# A nanobody against deoxyribonucleoside 5-monophosphate phosphatase

The target, a deoxyribonucleoside 5-monophosphate phosphatase sequence from Enterobacteriaceae: MTWISTFTGRHFNYTAPSVDDVDIHDIAHHLSLINRFCGATHWPYSVAQHSIGASYLVPPEFAFEALMHDAHEAYVSDMMSPLKLLLPDYQRVENNVEVIVRLRYGLPLKTIYGHPRFCNTDF

The starting nanobody: EVQLVESGGGLVQAGDSLRLSCTASGRTSDDYVAAWFRQAPGKEREFVSVILVSNGITDYADSVRGRFSISADSAKNTVYLQMNSLKPEDTAVYYCAVGPEDRGYSPRYRRYYDHWGQGTQVTVSS

Predicted complex (target, then binder):
């Protein structure tokens, strides 16, 4: 079994992900319940809160991309970068899910690295 | 120096199937984004489908989803568009396009792509 049921009851398949399996209500709900830093904060700090904050740190024309930059974590959770480096299979699945979400919302496949204001990343 | 040649267009009846091919020459990379766009008379060139050749991920315009299928054969440097259940509204010149991965745009947009074919006509009669 390589799929999960989402909050809205959709099936999301990790080995054959589809743009059609992505739903914004699942993303918002899941991200509001996933905390950053493996919970190593004094207060709950969700990926949803982080995403909103990131959207305010960039020029308005990039705000939607910043808001959605971690949207794929609704399906693969928030994993610390040092741990990802030990888990190449997870990284492969995460990358594929990220591409699917970016296609769903018409986003660039990569963050624009050359733009100074967006490259000011506390992400 | 990259050249793209489309083939497989023609005149068909509504409900028929047709398969387009796009062969690239002069390519130096195994990783690329390939897409099909189409342009009907008097309209803007519009997105049809895309494939990321490196991982096989695909996407489609809503108007063709479930009817069209994009695929690639890396050994032949060829991208295909299988078009099933054709409708008169699918009548257009179909263009293939390629661009690198790692662009600052969505691959659904025309400006993502560096190289375009000359187009192949598809006509679907009712």
């Amino acid at each position: 079994m390589t799929w999960i049921s989402t909050f809205t009851g959709r099936h999301f398949n990790y080995t054959a992900p589809s743009v059609d399996d992505v739903d914004i209500h699942d993303i918002a709900h899941h991200l509001s319940l996933i905390n950053r830093f493996c919970g190593a904060t004094h207060w709950p700090y969700s990926v949803a809160q982080h995403s909103i904050g990131a959207s305010y740190l960039v020029p308005p024309e990039f705000a939607f991309e910043a808001l959605m930059h971690d949207a794929h974590e609704a399906y693969v959770s928030d994993m610390m970068s040092p741990l990802k480096l030990l888990l190449p299979d997870y990284q492969r699945v995460e990358n594929n899910v990220e591409v699917i979400v970016r296609l769903r919302y018409g986003l660039p496949l990569k963050t624009i690295y050359g733009h100074p204001r967006f490259c000011n990343t506390d992400f | 120096e990259v050249q793209l040649v489309e083939s497989g267009g023609g005149l068909v009846q509504a409900g028929d199937s047709l398969r387009l091919s796009c062969t690239a020459s002069g390519r130096t990379s195994d990783d690329y984004v390939a897409a099909w766009f189409r342009q009907a008379p008097g309209k803007e060139r519009e997105f049809v489908s895309v494939i990321l050749v490196s991982n096989g991920i695909t996407d489609y315009a809503d108007s063709v989803r479930g009817r069209f299928s994009i695929s690639a054969d890396s050994a032949k440097n060829t991208v295909y568009l299988q078009m099933n259940s054709l409708k008169p509204e699918d009548t257009a010149v179909y263009y293939c396009a390629v661009g690198p991965e790692d662009r600052g745009y969505s691959p659904r947009y025309r400006r993502y792509y560096d190289h375009w074919g000359q187009g192949t006509q598809v006509t679907v009669s009712s």

Residues are numbered sequentially along each chain, without an antibody numbering scheme. The target site comprises a helix bearing Asn96, Val99, Ile100 and Leu103, the loop that follows from Gly106, and nearby Val19 and Asp20. The binder's CDR2 lies mainly against the helix and its CDR3 along the loop, while its framework Arg65 forms a salt bridge with target Asp20.

All structures and binding effects here are computed, and none is measured. Each round makes substitutions in the binder and compares the result with the parent, the best design so far.

## The CDR2 and CDR3 contact surfaces

Round 1 makes I57Q/D59Q/D102A, and predicted binding is much weaker. In the parent, binder Ile57 rests against target Asn96, Val99 and Ile100, binder Asp59 against target Val19 and Leu103, and binder Asp102 against target Lys110. The variant cannot be placed reliably. Polar glutamine may suit the greasy helix face poorly, and alanine removes a negative charge beside a lysine, but the effects cannot be separated.

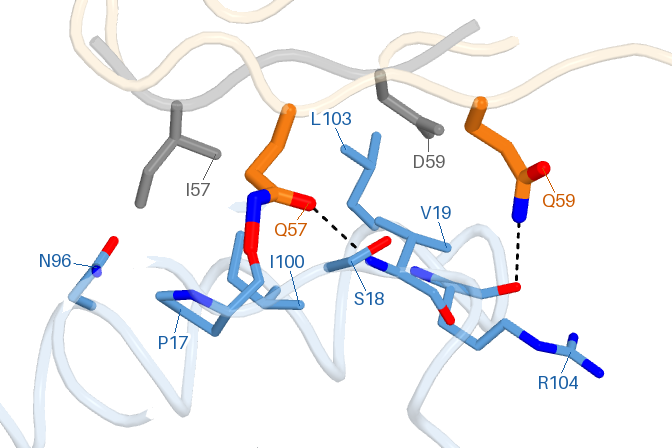
I57Q and D59Q near target Val19, Asn96, Ile100 and Leu103, with old side chains gray, new ones orange and target residues blue. In every panel, a dashed line is a polar contact in that particular model; only those that persist from model to model count as bonds in the text.

In round 2, G104S/R108E/Y109V is predicted to be very damaging. Binder Gly104 only grazes target Pro108, Lys110 and Ile112, while binder Arg108 and Tyr109 brush target Leu103 and Gly106, respectively. Such light contacts hardly explain why no dependable binding arrangement emerges; a change in CDR3 shape is one possibility.

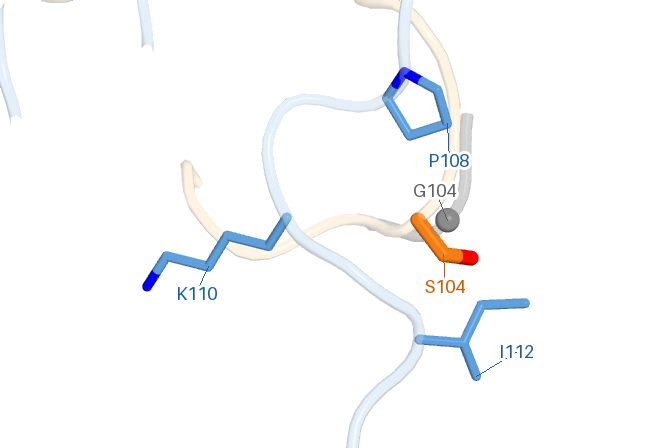
G104S beside target Pro108, Lys110 and Ile112.

Y105T, in round 3, leaves predicted binding about the same. Threonine skims target Pro108 and Leu109 as tyrosine does, so the aromatic ring appears to add little. The parent stays.

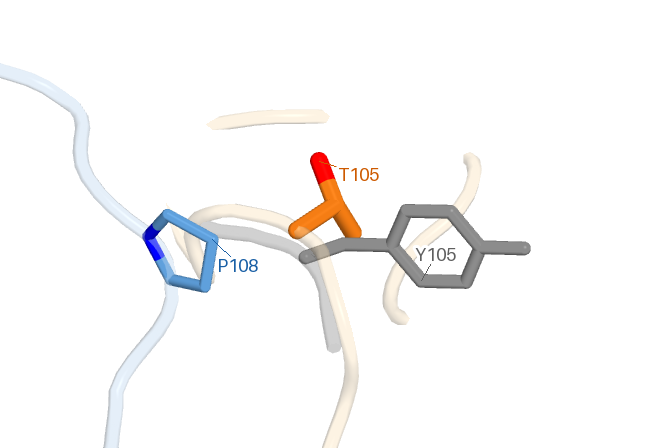
Y105T beside target Pro108.

Round 4 tries T58L, which is predicted to be tolerated without gain and is not kept. Both side chains make only glancing contact with target Val19 and Leu103. Extra hydrophobic bulk probably helps little where it cannot be buried.

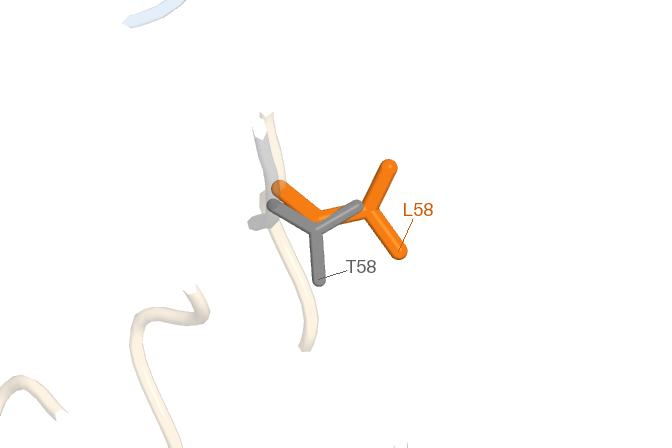
T58L, with no target residue close enough to be drawn.

## CDR3 along the target loop

With S106D/Y109W in round 5, predicted binding is far weaker, and the model finds no convincing complex. In the parent, binder Ser106 sits against target Gly106 and Leu107, with binder Tyr109 at the edge. This uncharged surface may disfavor aspartate, or tryptophan may be too bulky.

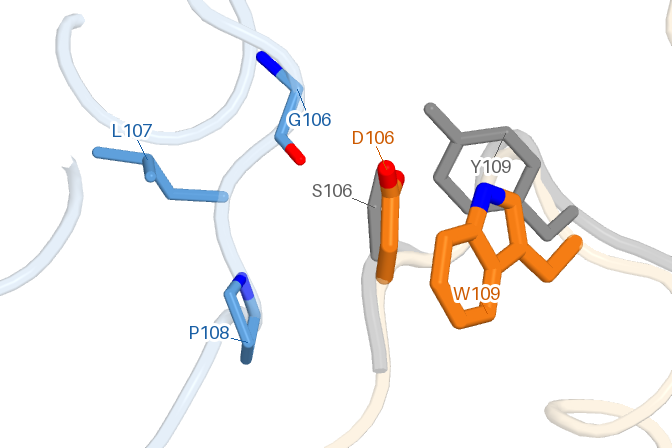
S106D and Y109W near target Gly106, Leu107 and Pro108.

Round 6, S106F/Y112L, is predicted to bind much more weakly. A large ring replaces serine against the target loop, and binder Tyr112, which lightly touches target Leu109, becomes leucine. Crowding at binder position 106 is plausible, but the variant's placement is too uncertain to show it, and Y112L may contribute.

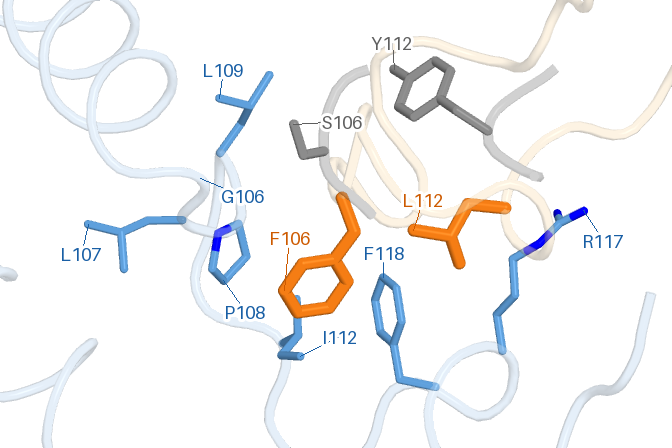
S106F and Y112L near target Gly106 to Leu109 and Ile112.

R103Y makes little difference to predicted binding in round 7. Arginine brushes target Pro108, Leu109 and Lys110, whereas tyrosine reaches only Leu109, and binder Asp59 loses its close fit with target Leu103. The arginine's charge seems dispensable, but the parent is retained.

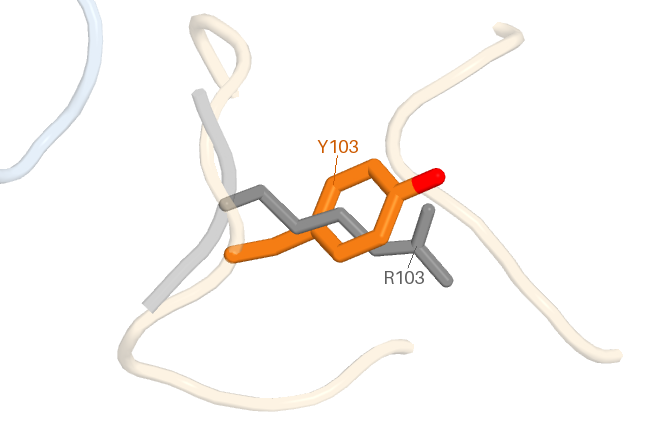
R103Y, with no target residue near enough to appear.

## The helix face and the adjoining loop

Round 8 makes I57T alone, and predicted binding is much weaker, with no trustworthy placement on the target. Isoleucine covers target Asn96, Val99 and Ile100. Threonine is also branched at its beta carbon, but it is shorter and carries a hydroxyl. The likely requirement is a substantial nonpolar side chain, which also fits the glutamine result in round 1.

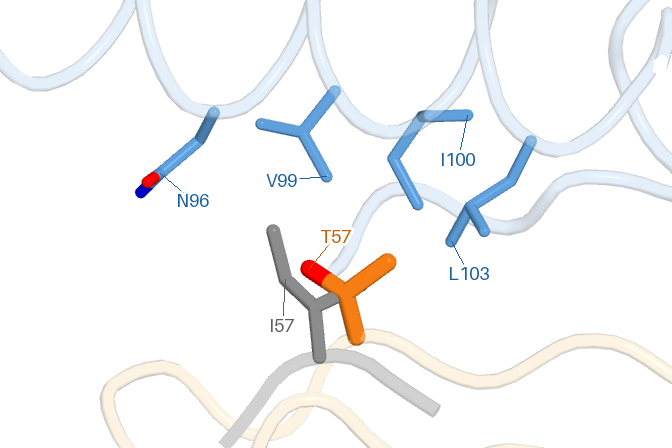
I57T facing target Asn96, Val99, Ile100 and Leu103.

In round 9, E101Y/S106P is predicted to bind more tightly and becomes the parent. Binder Glu101 has no consistent partner, while tyrosine lightly reaches target Asn95, Val99 and Leu109. Proline keeps serine's contacts with target Gly106 and Leu107 and adds Pro108, although binder Arg65 loses its close packing with target Asp20. Compact, uncharged proline may both fit the surface and stiffen CDR3, but either substitution could account for the gain.

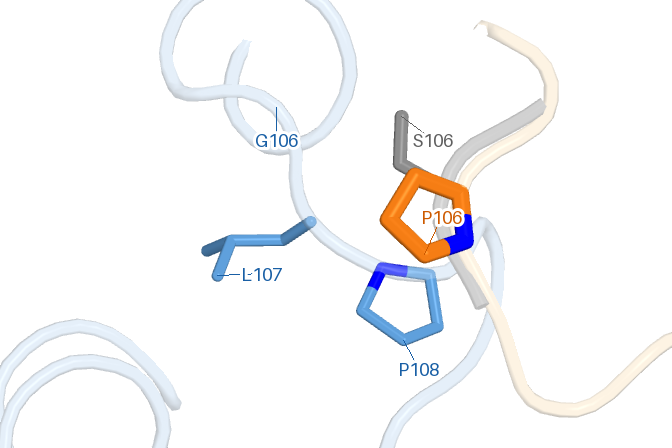
S106P against target Gly106, Leu107 and Pro108.

Predicted binding is weaker for round 10, G104S/Y105F/R108S. Binder Ser104 adds a faint contact with target Ile112, and Phe105 skims target Pro108 as tyrosine does. Binder Ser108 loses arginine's light touch on target Leu103, and binder Pro106 no longer nestles against target Pro108. This suggests a small shift in CDR3, without identifying its cause.

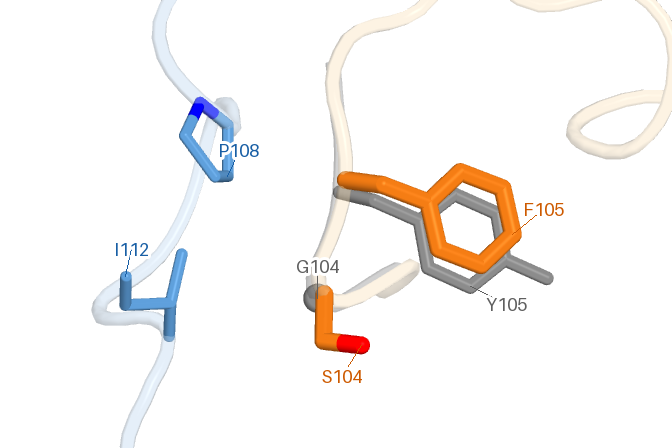
G104S and Y105F near target Pro108 and Ile112.

Round 11 repeats Y105T on the current parent, and it is again predicted to be neutral. Either residue just reaches target Pro108, consistent with a peripheral position. It is not carried forward.

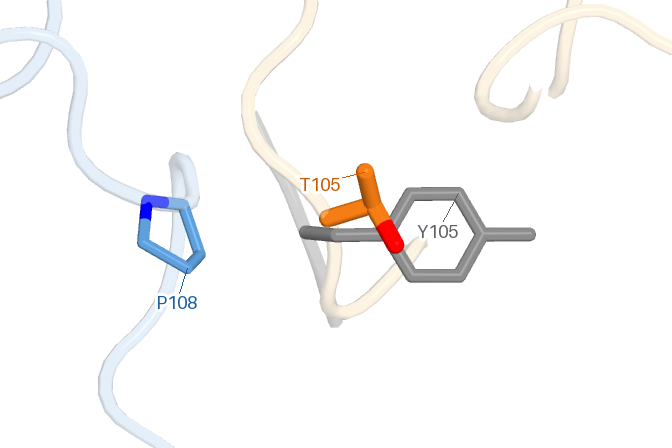
Y105T next to target Pro108.

L52V, in round 12, is predicted to be advantageous and becomes the parent. Leucine presses against target Val99 and Leu109, whereas the shorter valine only brushes them. Meanwhile binder Tyr101 settles firmly onto target Val99. Trimming one side chain apparently lets another fit better.

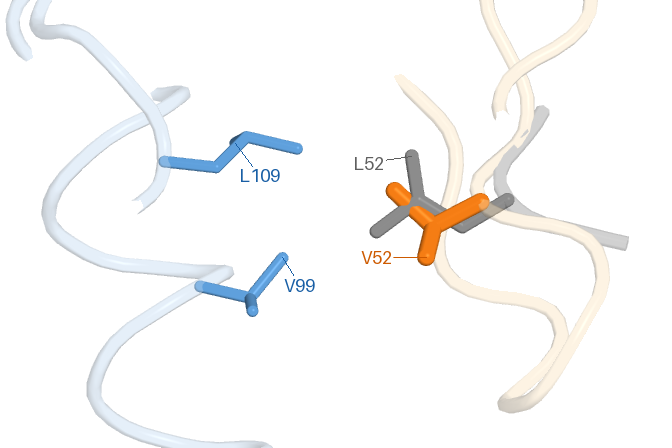
L52V facing target Val99 and Leu109.

## Around target Leu103 and the edges of CDR3

Round 13 tests D59N, with predicted binding essentially unchanged. Asparagine keeps the contacts with target Val19 and Leu103 and adds a hydrogen bond to the Leu103 backbone. Its amide can donate to a carbonyl, as charged aspartate cannot. The new bond brings no clear gain by itself, and the parent stands.

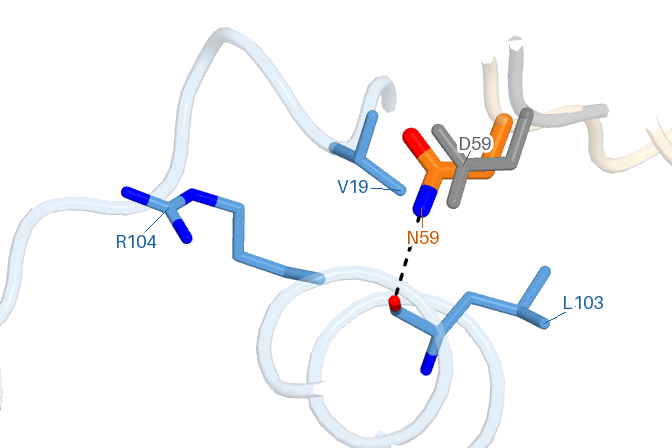
D59N near target Val19, Leu103 and Arg104.

For D59N/Y105T/Y112N in round 14, predicted binding is stronger, and all three are carried forward. Binder Asn59 forms the same backbone hydrogen bond, Thr105 grazes target Leu109 as well as Pro108, and Asn112 gives up tyrosine's slight contact with target Leu109. D59N and Y105T were each neutral alone, so the gain may come from Y112N or from the combination; the contacts do not settle which.

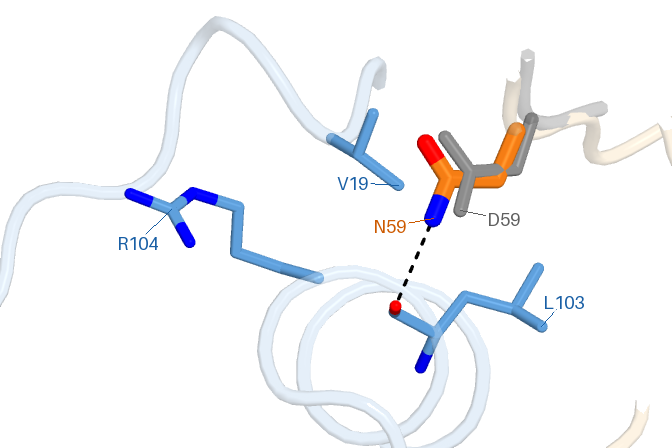
D59N alongside target Val19, Leu103 and Arg104.

Round 15 introduces V50I/N59F/R103G, which is predicted to be severely damaging and yields no credible complex. In the parent, binder Val50 lightly touches target Leu103, and binder Arg103 brushes target Ile112. Phenylalanine cannot make Asn59's hydrogen bond, though the earlier aspartate lacks it too. Added bulk near target Leu103, or a more flexible CDR3 with glycine, may matter more.

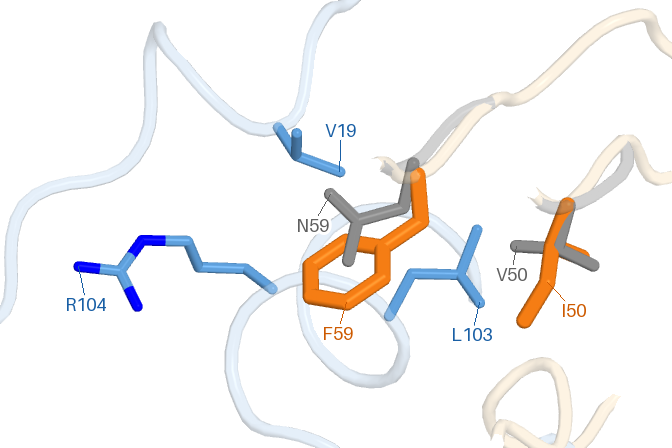
N59F and V50I near target Val19, Leu103 and Arg104, with the variant laid onto the parent's pose.

S29Y/N59D/P106S, in round 16, is predicted to bind far more weakly. Binder position 29, in CDR1, has no steady target contact as either residue. The two reversions remove the hydrogen bond to target Leu103 and the contact with target Pro108, and binder Tyr101's new contact with target Lys110 does not compensate. This is consistent with Asn59 and Pro106 being useful, although neither is isolated.

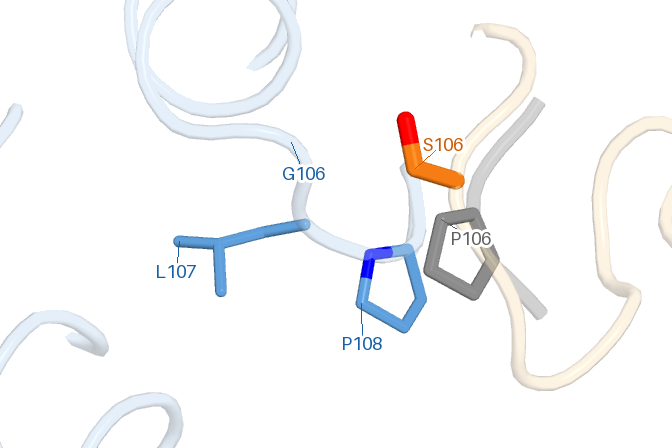
P106S against target Gly106, Leu107 and Pro108.

Round 17 makes V50T/G104W/R108D, and predicted binding is much weaker, leaving the variant's position uncertain. Threonine brings a hydroxyl near target Leu103, and aspartate reverses the charge of binder Arg108, which grazes target Gly106. Tryptophan replaces a glycine that skims target Pro108, Lys110, Ile112 and Arg117, where it could clash or distort CDR3.

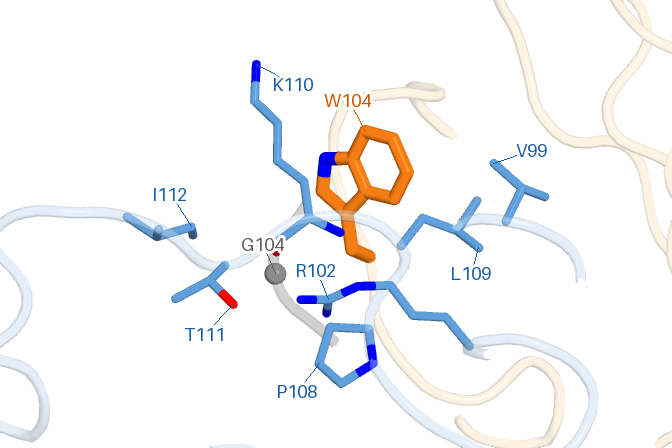
G104W near target Pro108, Lys110 and Ile112, with the variant laid onto the parent's pose.

## The interface as a whole

The best design, from round 14, carries L52V/D59N/E101Y/Y105T/S106P/Y112N: EVQLVESGGGLVQAGDSLRLSCTASGRTSDDYVAAWFRQAPGKEREFVSVIVVSNGITNYADSVRGRFSISADSAKNTVYLQMNSLKPEDTAVYYCAVGPYDRGTPPRYRRNYDHWGQGTQVTVSS

Its predicted binding is much stronger than that of the starting nanobody, and the modelled interface is moderately confident.

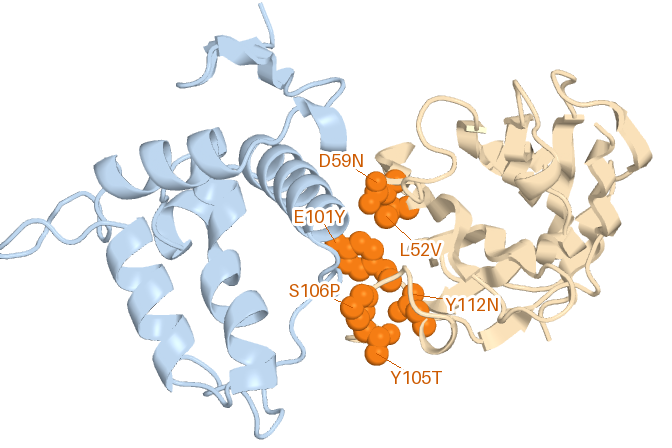
The final complex, with the target pale blue, the binder pale orange and side chains that differ from the start as orange spheres.

The predictions favor nonpolar coverage of target Val99, Ile100, Leu103 and Leu109. Binder Ile57 has the clearest support, with Pro107 covering the two leucines and the smaller Val52 apparently leaving room for aromatic Tyr101. Along target Gly106 to Pro108, they favor a compact residue such as proline at binder position 106. Polar contacts border this core: binder Asn55 bonds to target Asn96, binder Asn59 to the target Leu103 backbone, and binder Arg65 pairs with target Asp20. Binder positions 58, 103 and 105 accept the single substitutions tried.

The main thing to avoid is a polar residue at binder position 57. Large side chains at 59, aspartate or phenylalanine at 106, and replacement of binder Gly104 and Arg108 also accompany weaker predicted binding, though only in combinations, so these warnings are less certain.